# Minibinder mutations against a DUF4123 domain-containing protein

The target is a DUF4123 domain-containing protein from Burkholderiales.

Target sequence: MTAQVEEYLNARQQQTAYPLRLYGLVDGLLYAEGVAGVSLSRSSCCIALFDGTADEALANAGPWLLDCSADRDGHMPALQRMGDSALGCIWIISSYAPEDLAAALRARLDVRMPNGTTALLRYYDARITDDITALLDPAQRAAFFAPVQDWLTQRDGELTRIYQTHGA

Starting binder sequence: MRASVNAGLGIEKVEDRYIIEYGYIFKDEEGRPRLEVIAYDFDPETGKATLIEDEVYPITREEKLELLAELAAMELLLQ

All structures and binding effects here are model predictions, and experiments might show otherwise.

## The N-terminal loop and the sheet face

Design 1 introduces Ser4Met and Lys48Glu into the starting binder, and predicted binding is stronger. In the N-terminal loop, Ser4 lies against target Ile128, whereas the longer Met4 packs on target Asp131. Position 48, in strand 4, has no lasting contact as either residue, and binder Tyr22 loses its packing on target Leu29. The longer reach of methionine may help, but so might the change in surface charge. Both mutations are carried forward as the running best.

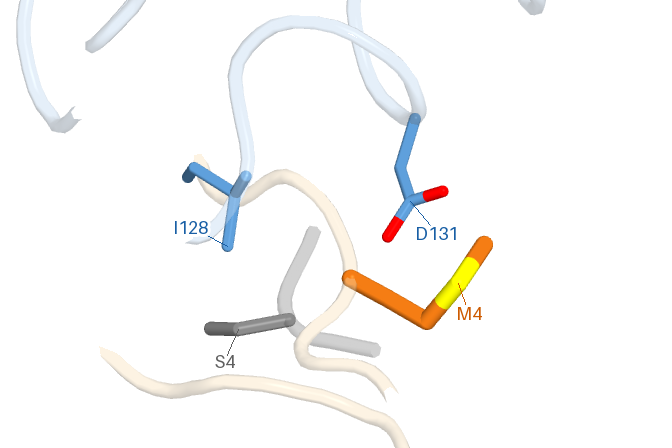
Ser4Met near target Ile128 and Asp131, with the old side chain in gray, the new one in orange and target residues in blue. Here and below, any dashes link polar atoms that lie close in one sampled model; only those that persist from model to model count as bonds in the text.

Design 2 makes Phe42Leu in strand 3, and the modelled interaction gets much weaker. The ring of Phe42 covers target Leu58, Asn60 and Ala61, while the leucine variant cannot be placed reliably on the target. Leucine is also hydrophobic, so the patch probably needs the breadth and flatness of a ring. Phe42 stays.

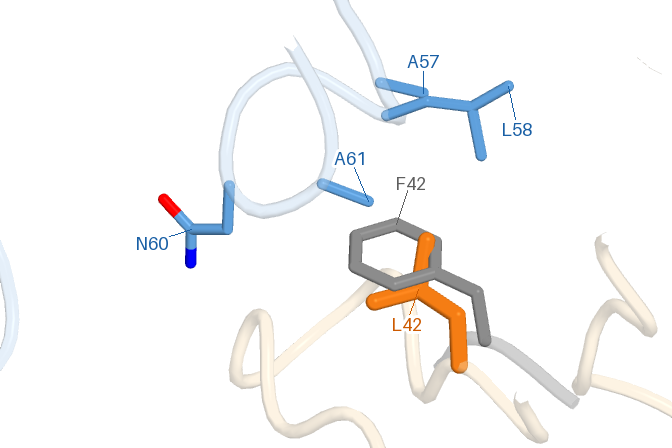
Phe42Leu with target Ala57, Leu58, Asn60 and Ala61.

Design 3, with Tyr40Met in the same strand, is a poorer predicted binder than the running best. Both side chains pack on target Leu29, and the binder even adds packing from Met4 to target Leu120 and a backbone hydrogen bond from Leu76 to target Gln140. These contacts do not explain the loss, though a rigid ring may cover Leu29 better than a flexible chain. Tyrosine is retained.

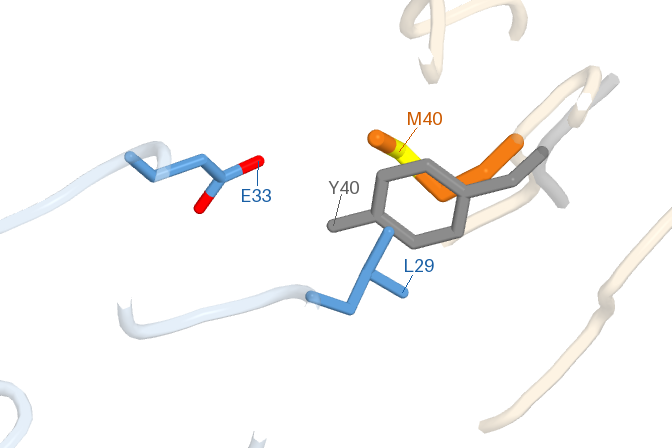
Tyr40Met beside target Leu29 and Glu33.

## The loops at either end of the binder

Design 4 combines Leu9Phe and Leu77Pro, and predicted binding is far weaker. Leu9 has no persistent contact in the running best. Leu77, in the C-terminal tail, packs along target strand residues Asp110, Val111 and Arg112 and forms a backbone hydrogen bond with Asp110. The variant has no dependable bound structure. Proline lacks an amide hydrogen and restricts the backbone, which could disrupt this pairing, although Phe9 may share the blame. Neither mutation is kept.

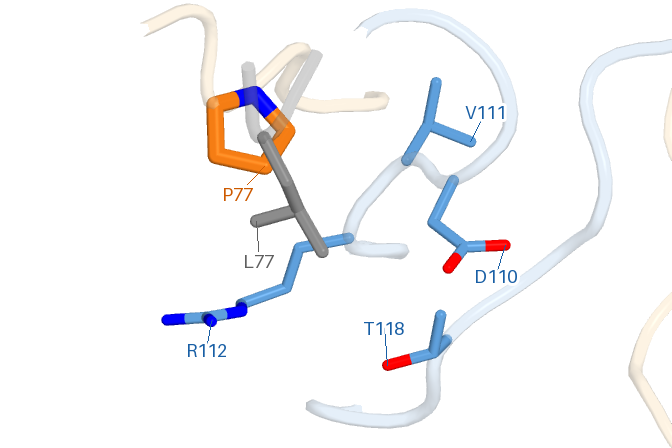
Leu77Pro with target Asp110, Val111, Arg112 and Thr118.

With Gly8Pro and Leu9Phe in design 5, the modelled interaction gets weaker. Gly8 forms a backbone hydrogen bond with target Leu120, which Pro8 does not maintain, and position 9 remains out of steady contact. Binder Pro44 gains packing on target Ala57, but the lost bond plausibly matters more, and both mutations are dropped. The milder loss here hints that Pro77, rather than the shared Phe9, drives the result of design 4.

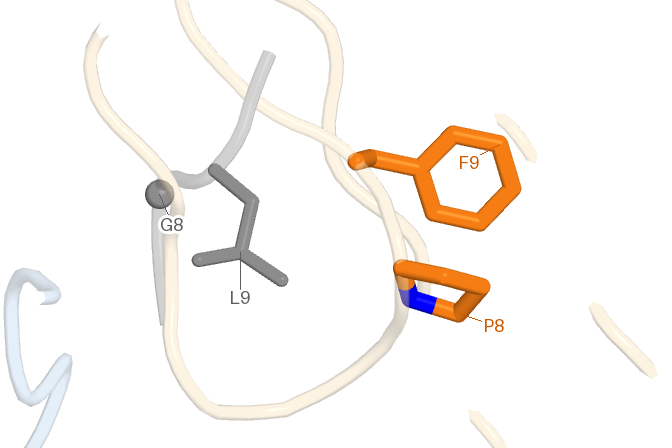
Gly8Pro and Leu9Phe, with the old binder superimposed on the new pose and no target residue near enough to draw.

Design 6 carries Met4Ile and Leu77Glu and is a much poorer predicted binder. Met4 packs on target Asp131 and Leu77 on the target strand, but the new arrangement is too uncertain to assign contacts. Glutamate would put a negative charge near target Asp110 in place of a nonpolar surface, and branched isoleucine has less reach than methionine. Either could be responsible, and the running best is unchanged.

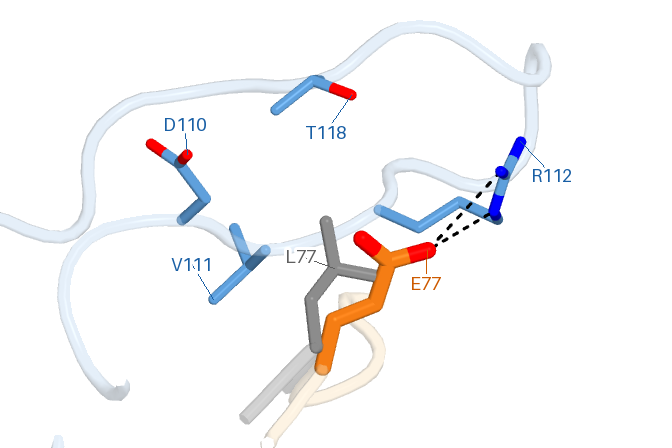
Leu77Glu with target Asp110, Val111, Arg112 and Thr118.

## Strand 2, the helix and neighbouring loops

Predicted binding is weaker for design 7, which pairs Tyr24Phe with Glu70Arg. In strand 2, Phe24 preserves the packing on target Arg127 and Ile128 but, lacking a hydroxyl, gives up the hydrogen bonds to target Asp125 and Arg127. In the helix, Glu70 rests on target Pro114, whereas Arg70 only grazes Met113 and Pro114. Binder Ala49 gains target Leu29, and binder Leu76 loses target Phe144. The missing hydroxyl is a reasonable suspect but is not tested alone, and both mutations are discarded.

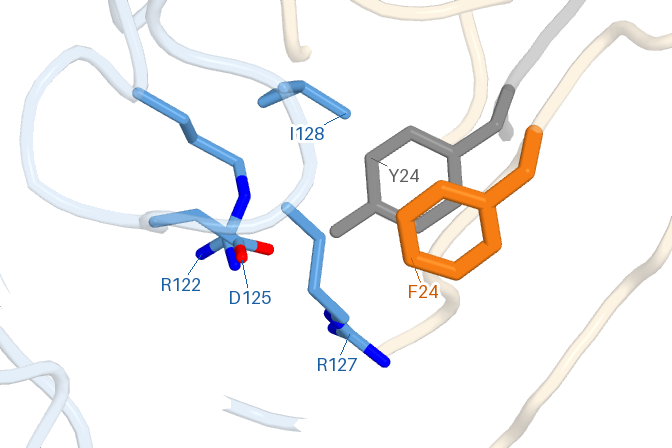
Tyr24Phe among target Arg122, Asp125, Arg127 and Ile128.

Design 8 makes Glu70Asp and Leu77Met, leaving predicted binding about the same. The shorter Asp70 only brushes target Met113 and Pro114. Met77 keeps the backbone bond and packing of leucine and extends to target Thr118. Binder Met74 also gains target Leu135, and the Leu76 backbone bonds to target Gln140. A flexible nonpolar chain appears acceptable at position 77, although a gain and a loss could be cancelling. The running best stands.

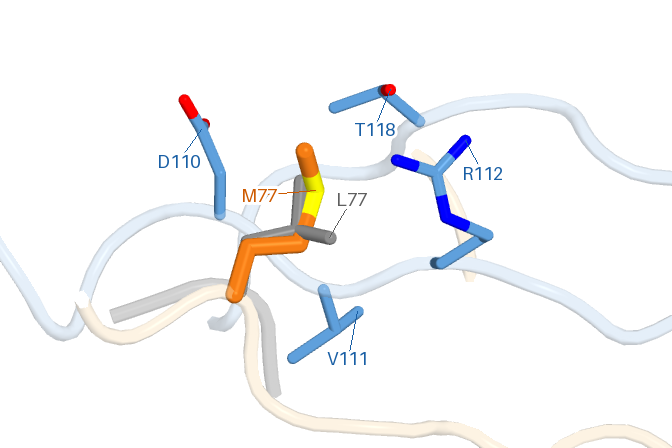
Leu77Met with target Asp110, Val111, Arg112 and Thr118.

Glu70Phe alone, in design 9, gives a poorer predicted binder and is not adopted. The ring spreads over target Met113, Pro114 and Asn115, where glutamate packs only on Pro114. Binder Tyr22 and Met74 also pick up target Leu29 and Leu135, respectively. The contact changes leave the loss unexplained, but they show that more packing need not improve a prediction.

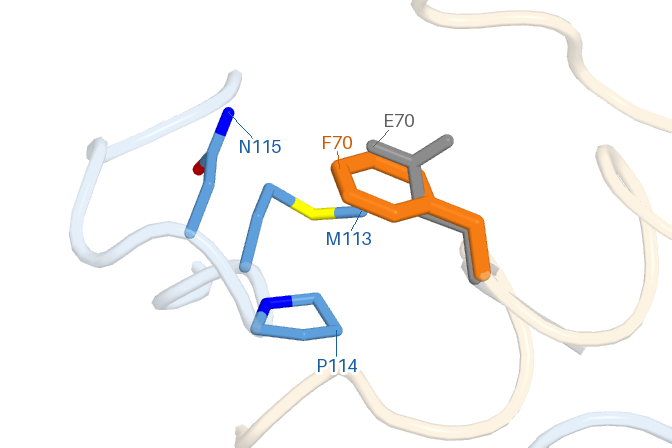
Glu70Phe beside target Met113, Pro114 and Asn115.

Design 10 introduces Asn6Tyr and Tyr22Lys, and the modelled interaction gets stronger. Asn6 makes only marginal contact with target Leu120, whereas Tyr6 packs on target Ile128 and hydrogen-bonds to Asp131, a site suited to a ring with a polar tip. In strand 2, Lys22 retains the packing of tyrosine on target Arg122 and adds a salt bridge with Asp27.

Binder Arg2 also engages, forming salt bridges with target Asp55 and Asp110 and packing on Leu120. In exchange, binder Tyr24 loses its hydrogen bond to target Arg127, Glu70 leaves target Pro114, and Leu76 leaves target Phe144. Better pairing with the target's aspartates may underlie the gain, though neither mutation can be credited separately. Both enter the running best.

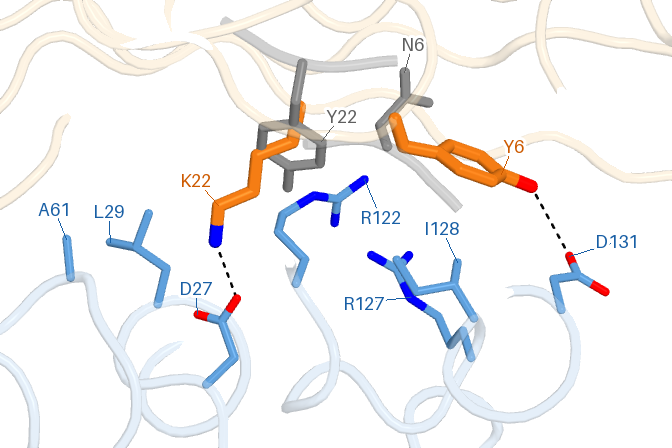
Tyr22Lys and Asn6Tyr with target Asp27, Leu29, Arg122, Ile128 and Asp131.

## The C-terminal tail and other contact sites

In design 11, Glu75Trp makes predicted binding much weaker. The backbone of Glu75 hydrogen-bonds with that of target Arg112, while Trp75 loses this bond and packs on target Leu136 and Phe144. Binder Tyr40 gains packing and a hydrogen bond with target Glu33, but binder Arg2 loses its salt bridges and its contact with target Leu120. The large ring may draw the tail toward a hydrophobic patch and out of alignment with the target strand. Glu75 stays.

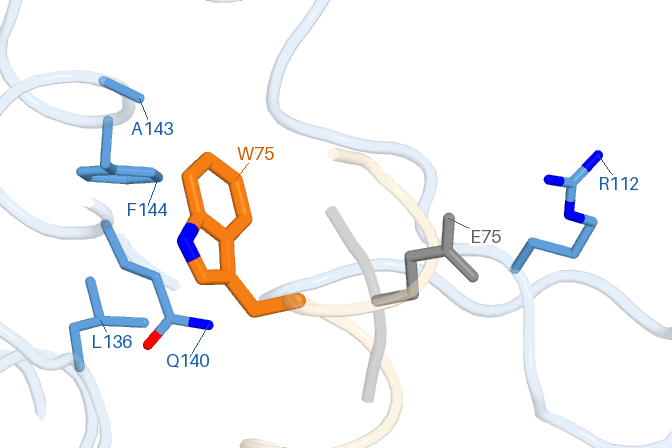
Glu75Trp with target Arg112, Leu136, Gln140 and Phe144.

Design 12, combining Tyr18Leu and Leu76Tyr, is a far poorer predicted binder. In the running best, Tyr18 of strand 2 covers target Ala57 and Leu58, and Leu76 sits against target Leu136 and Gln140. No convincing complex emerges for the variant. Removing a ring from the sheet and crowding one into the tail are both possible causes, and neither mutation is retained.

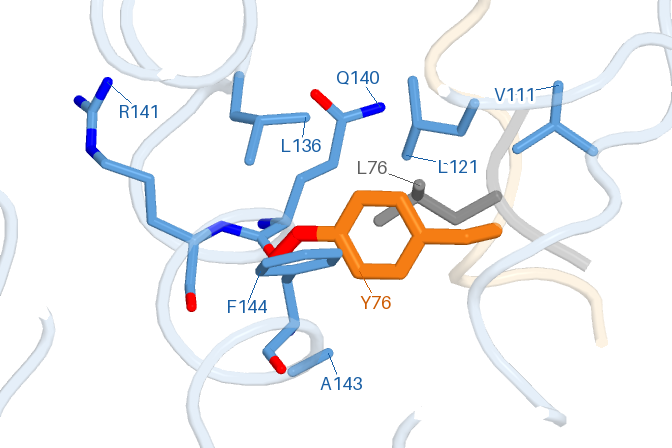
Leu76Tyr with target Val111, Leu121, Leu136, Gln140 and Phe144.

With Tyr18Phe and Leu78Trp in design 13, the modelled interaction is essentially unchanged. Phe18 packs on target Ala57 and Leu58 as tyrosine does, suggesting that the hydroxyl is dispensable. Trp78 keeps the contact of leucine with target Arg108 but trades Ala143 for Ala107. Binder Val5 and Leu71 gain target Ala119 and Ile132, respectively. With no clear net benefit, the running best keeps Tyr18 and Leu78.

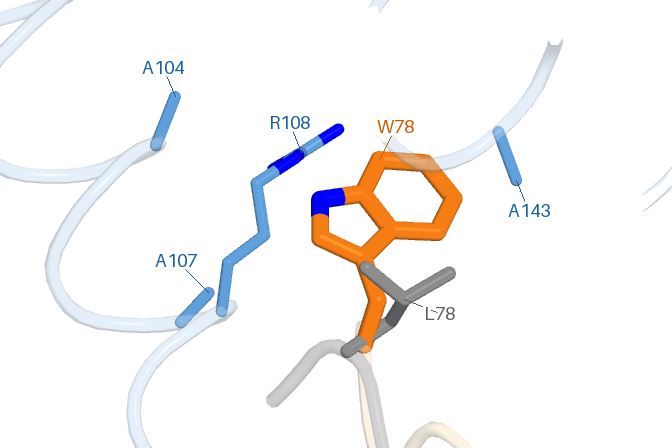
Leu78Trp near target Ala104, Ala107, Arg108 and Ala143.

Design 14 makes Tyr6Arg and Leu76Trp, and predicted binding is far weaker. The model finds no trustworthy placement, so it is unclear what replaces the contacts of Tyr6 with target Ile128 and Asp131, or of Leu76 with target Leu136 and Gln140. Arginine could pair with Asp131 but lacks an aromatic ring to lay on Ile128, and tryptophan may be too bulky for its site. Both are dropped.

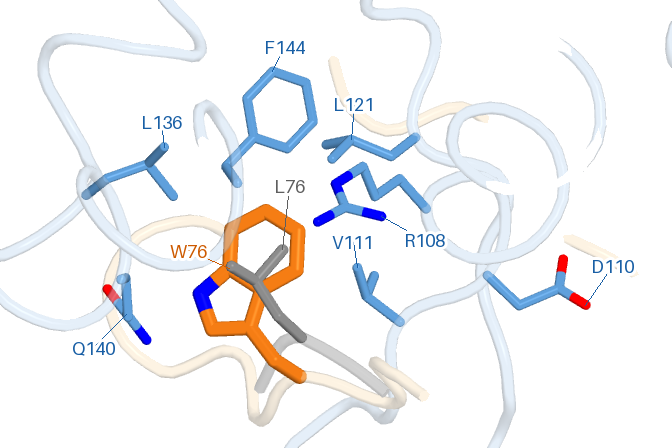
Leu76Trp with target Val111, Leu121, Leu136, Gln140 and Phe144.

Design 15, with Leu78Ile alone, is a better predicted binder. Leucine packs on target Arg108 and Ala143, and isoleucine keeps both while adding Ala107. Binder Leu71 also packs on target Ile132. Since the side chains are isomers, shape is the likely cause: branching close to the backbone may fit between these helical residues or favour an extended tail. Ile78 joins the running best.

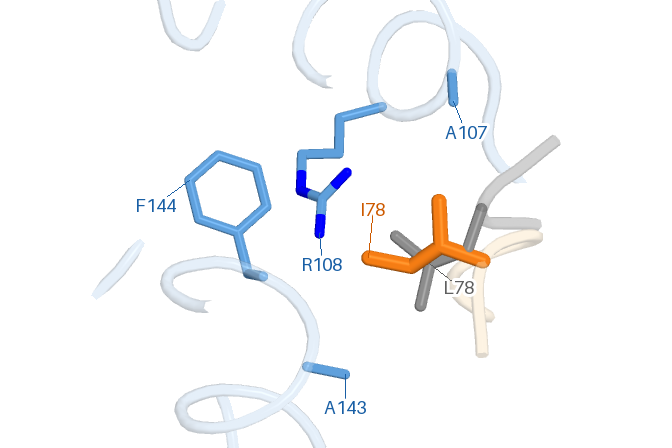
Leu78Ile with target Ala107, Arg108, Ala143 and Phe144.

Design 16 makes Leu76Trp on its own, and the modelled interaction gets weaker. Trp76 keeps target Leu136 and Gln140 and reaches Val111, Leu121 and Phe144, while binder Lys22 gains packing on target Arg122. The added contacts do not account for a loss, but crowding would fit every aromatic substitution tried at position 76. The larger drop in design 14 suggests that Arg6 does harm of its own, although those designs also differ at position 78. Leu76 is kept.

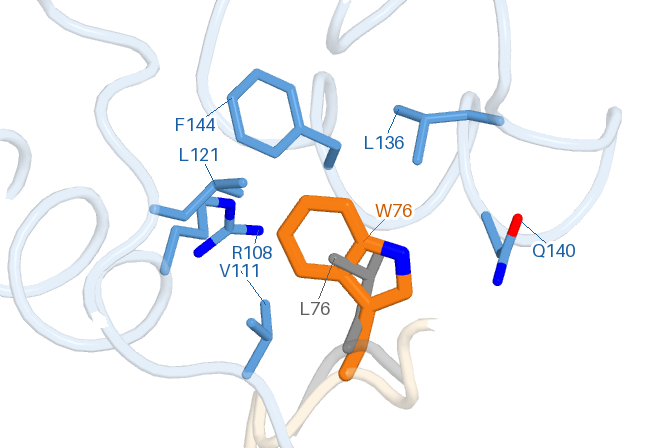
Leu76Trp among target Arg108, Val111, Leu121, Leu136, Gln140 and Phe144.

Predicted binding is much weaker for design 17, which carries Glu75Arg and Leu77Tyr. Arg75 preserves the backbone bond with target Arg112. Tyr77, however, only skims target Ala107, Asp110 and Arg112, where leucine packs along Asp110, Val111 and Arg112, and binder Ile78 loses target Ala107. The ring may sit badly on the strand, and Arg75 may be repelled by Arg112. These effects cannot be separated, and neither mutation is adopted.

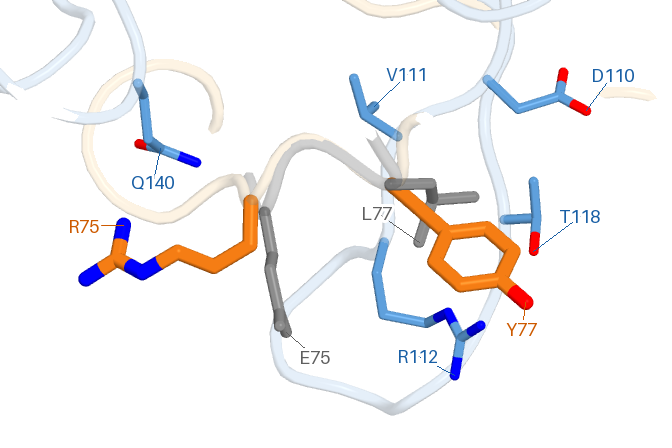
Leu77Tyr and Glu75Arg with target Asp110, Val111, Arg112, Thr118 and Gln140.

## The complete interface

The best design overall is design 15, which carries Ser4Met, Asn6Tyr, Tyr22Lys, Lys48Glu and Leu78Ile. It is a far better predicted binder than the starting sequence, and its interface is modelled with confidence.

Final binder sequence: MRAMVYAGLGIEKVEDRYIIEKGYIFKDEEGRPRLEVIAYDFDPETGEATLIEDEVYPITREEKLELLAELAAMELLIQ

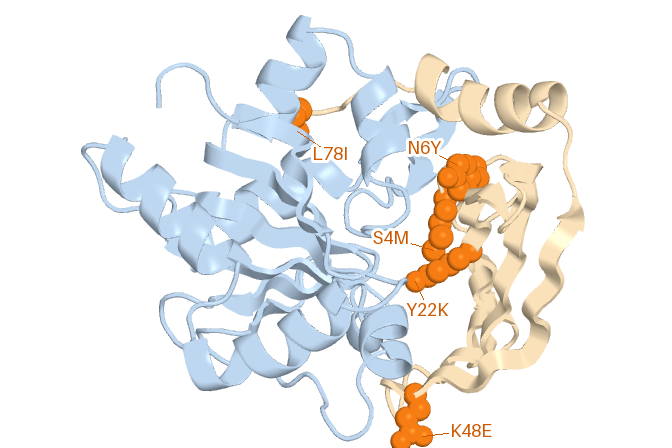
The whole final complex, with the target in pale blue, the binder in pale orange and side chains that differ from the start as orange spheres.

## What the target wants from a binder

On the binder's sheet, the predictions favor aromatic rings: Phe42 over target Leu58, Asn60 and Ala61, Tyr40 on target Leu29, and tyrosine or phenylalanine at position 18 on target Ala57 and Leu58. Tyr24, which ends up packing on target Arg127 and Ile128 and hydrogen-bonding to Arg155, seems best left with its hydroxyl.

The favored design also supplies partners for the target's aspartates, with Arg2 for Asp55 and Asp110, Lys22 for Asp27 and Tyr6 for Asp131, though none is tested in isolation. Its N-terminal loop holds target Leu120 through the backbones of Ala3 and Val5, with Met4 packed on Leu120 and target Arg122.

In the tail, the predictions favor an intact backbone bond from Glu75 to target Arg112, surrounded by medium-sized nonpolar side chains. These are Met74 on target Val111 and Leu121, Leu76 on target Leu136 and Gln140, leucine or perhaps methionine at position 77 along the target strand, and Ile78 against target Ala107, Arg108 and Ala143.

The predictions disfavor replacing the ring with leucine at position 42 or methionine at 40, and adding phenylalanine at 70 or tryptophan at 75 or 76, even where packing increases. On the weaker evidence of paired mutations, they also argue against proline at 8, arginine at 6, and proline, glutamate or tyrosine at 77.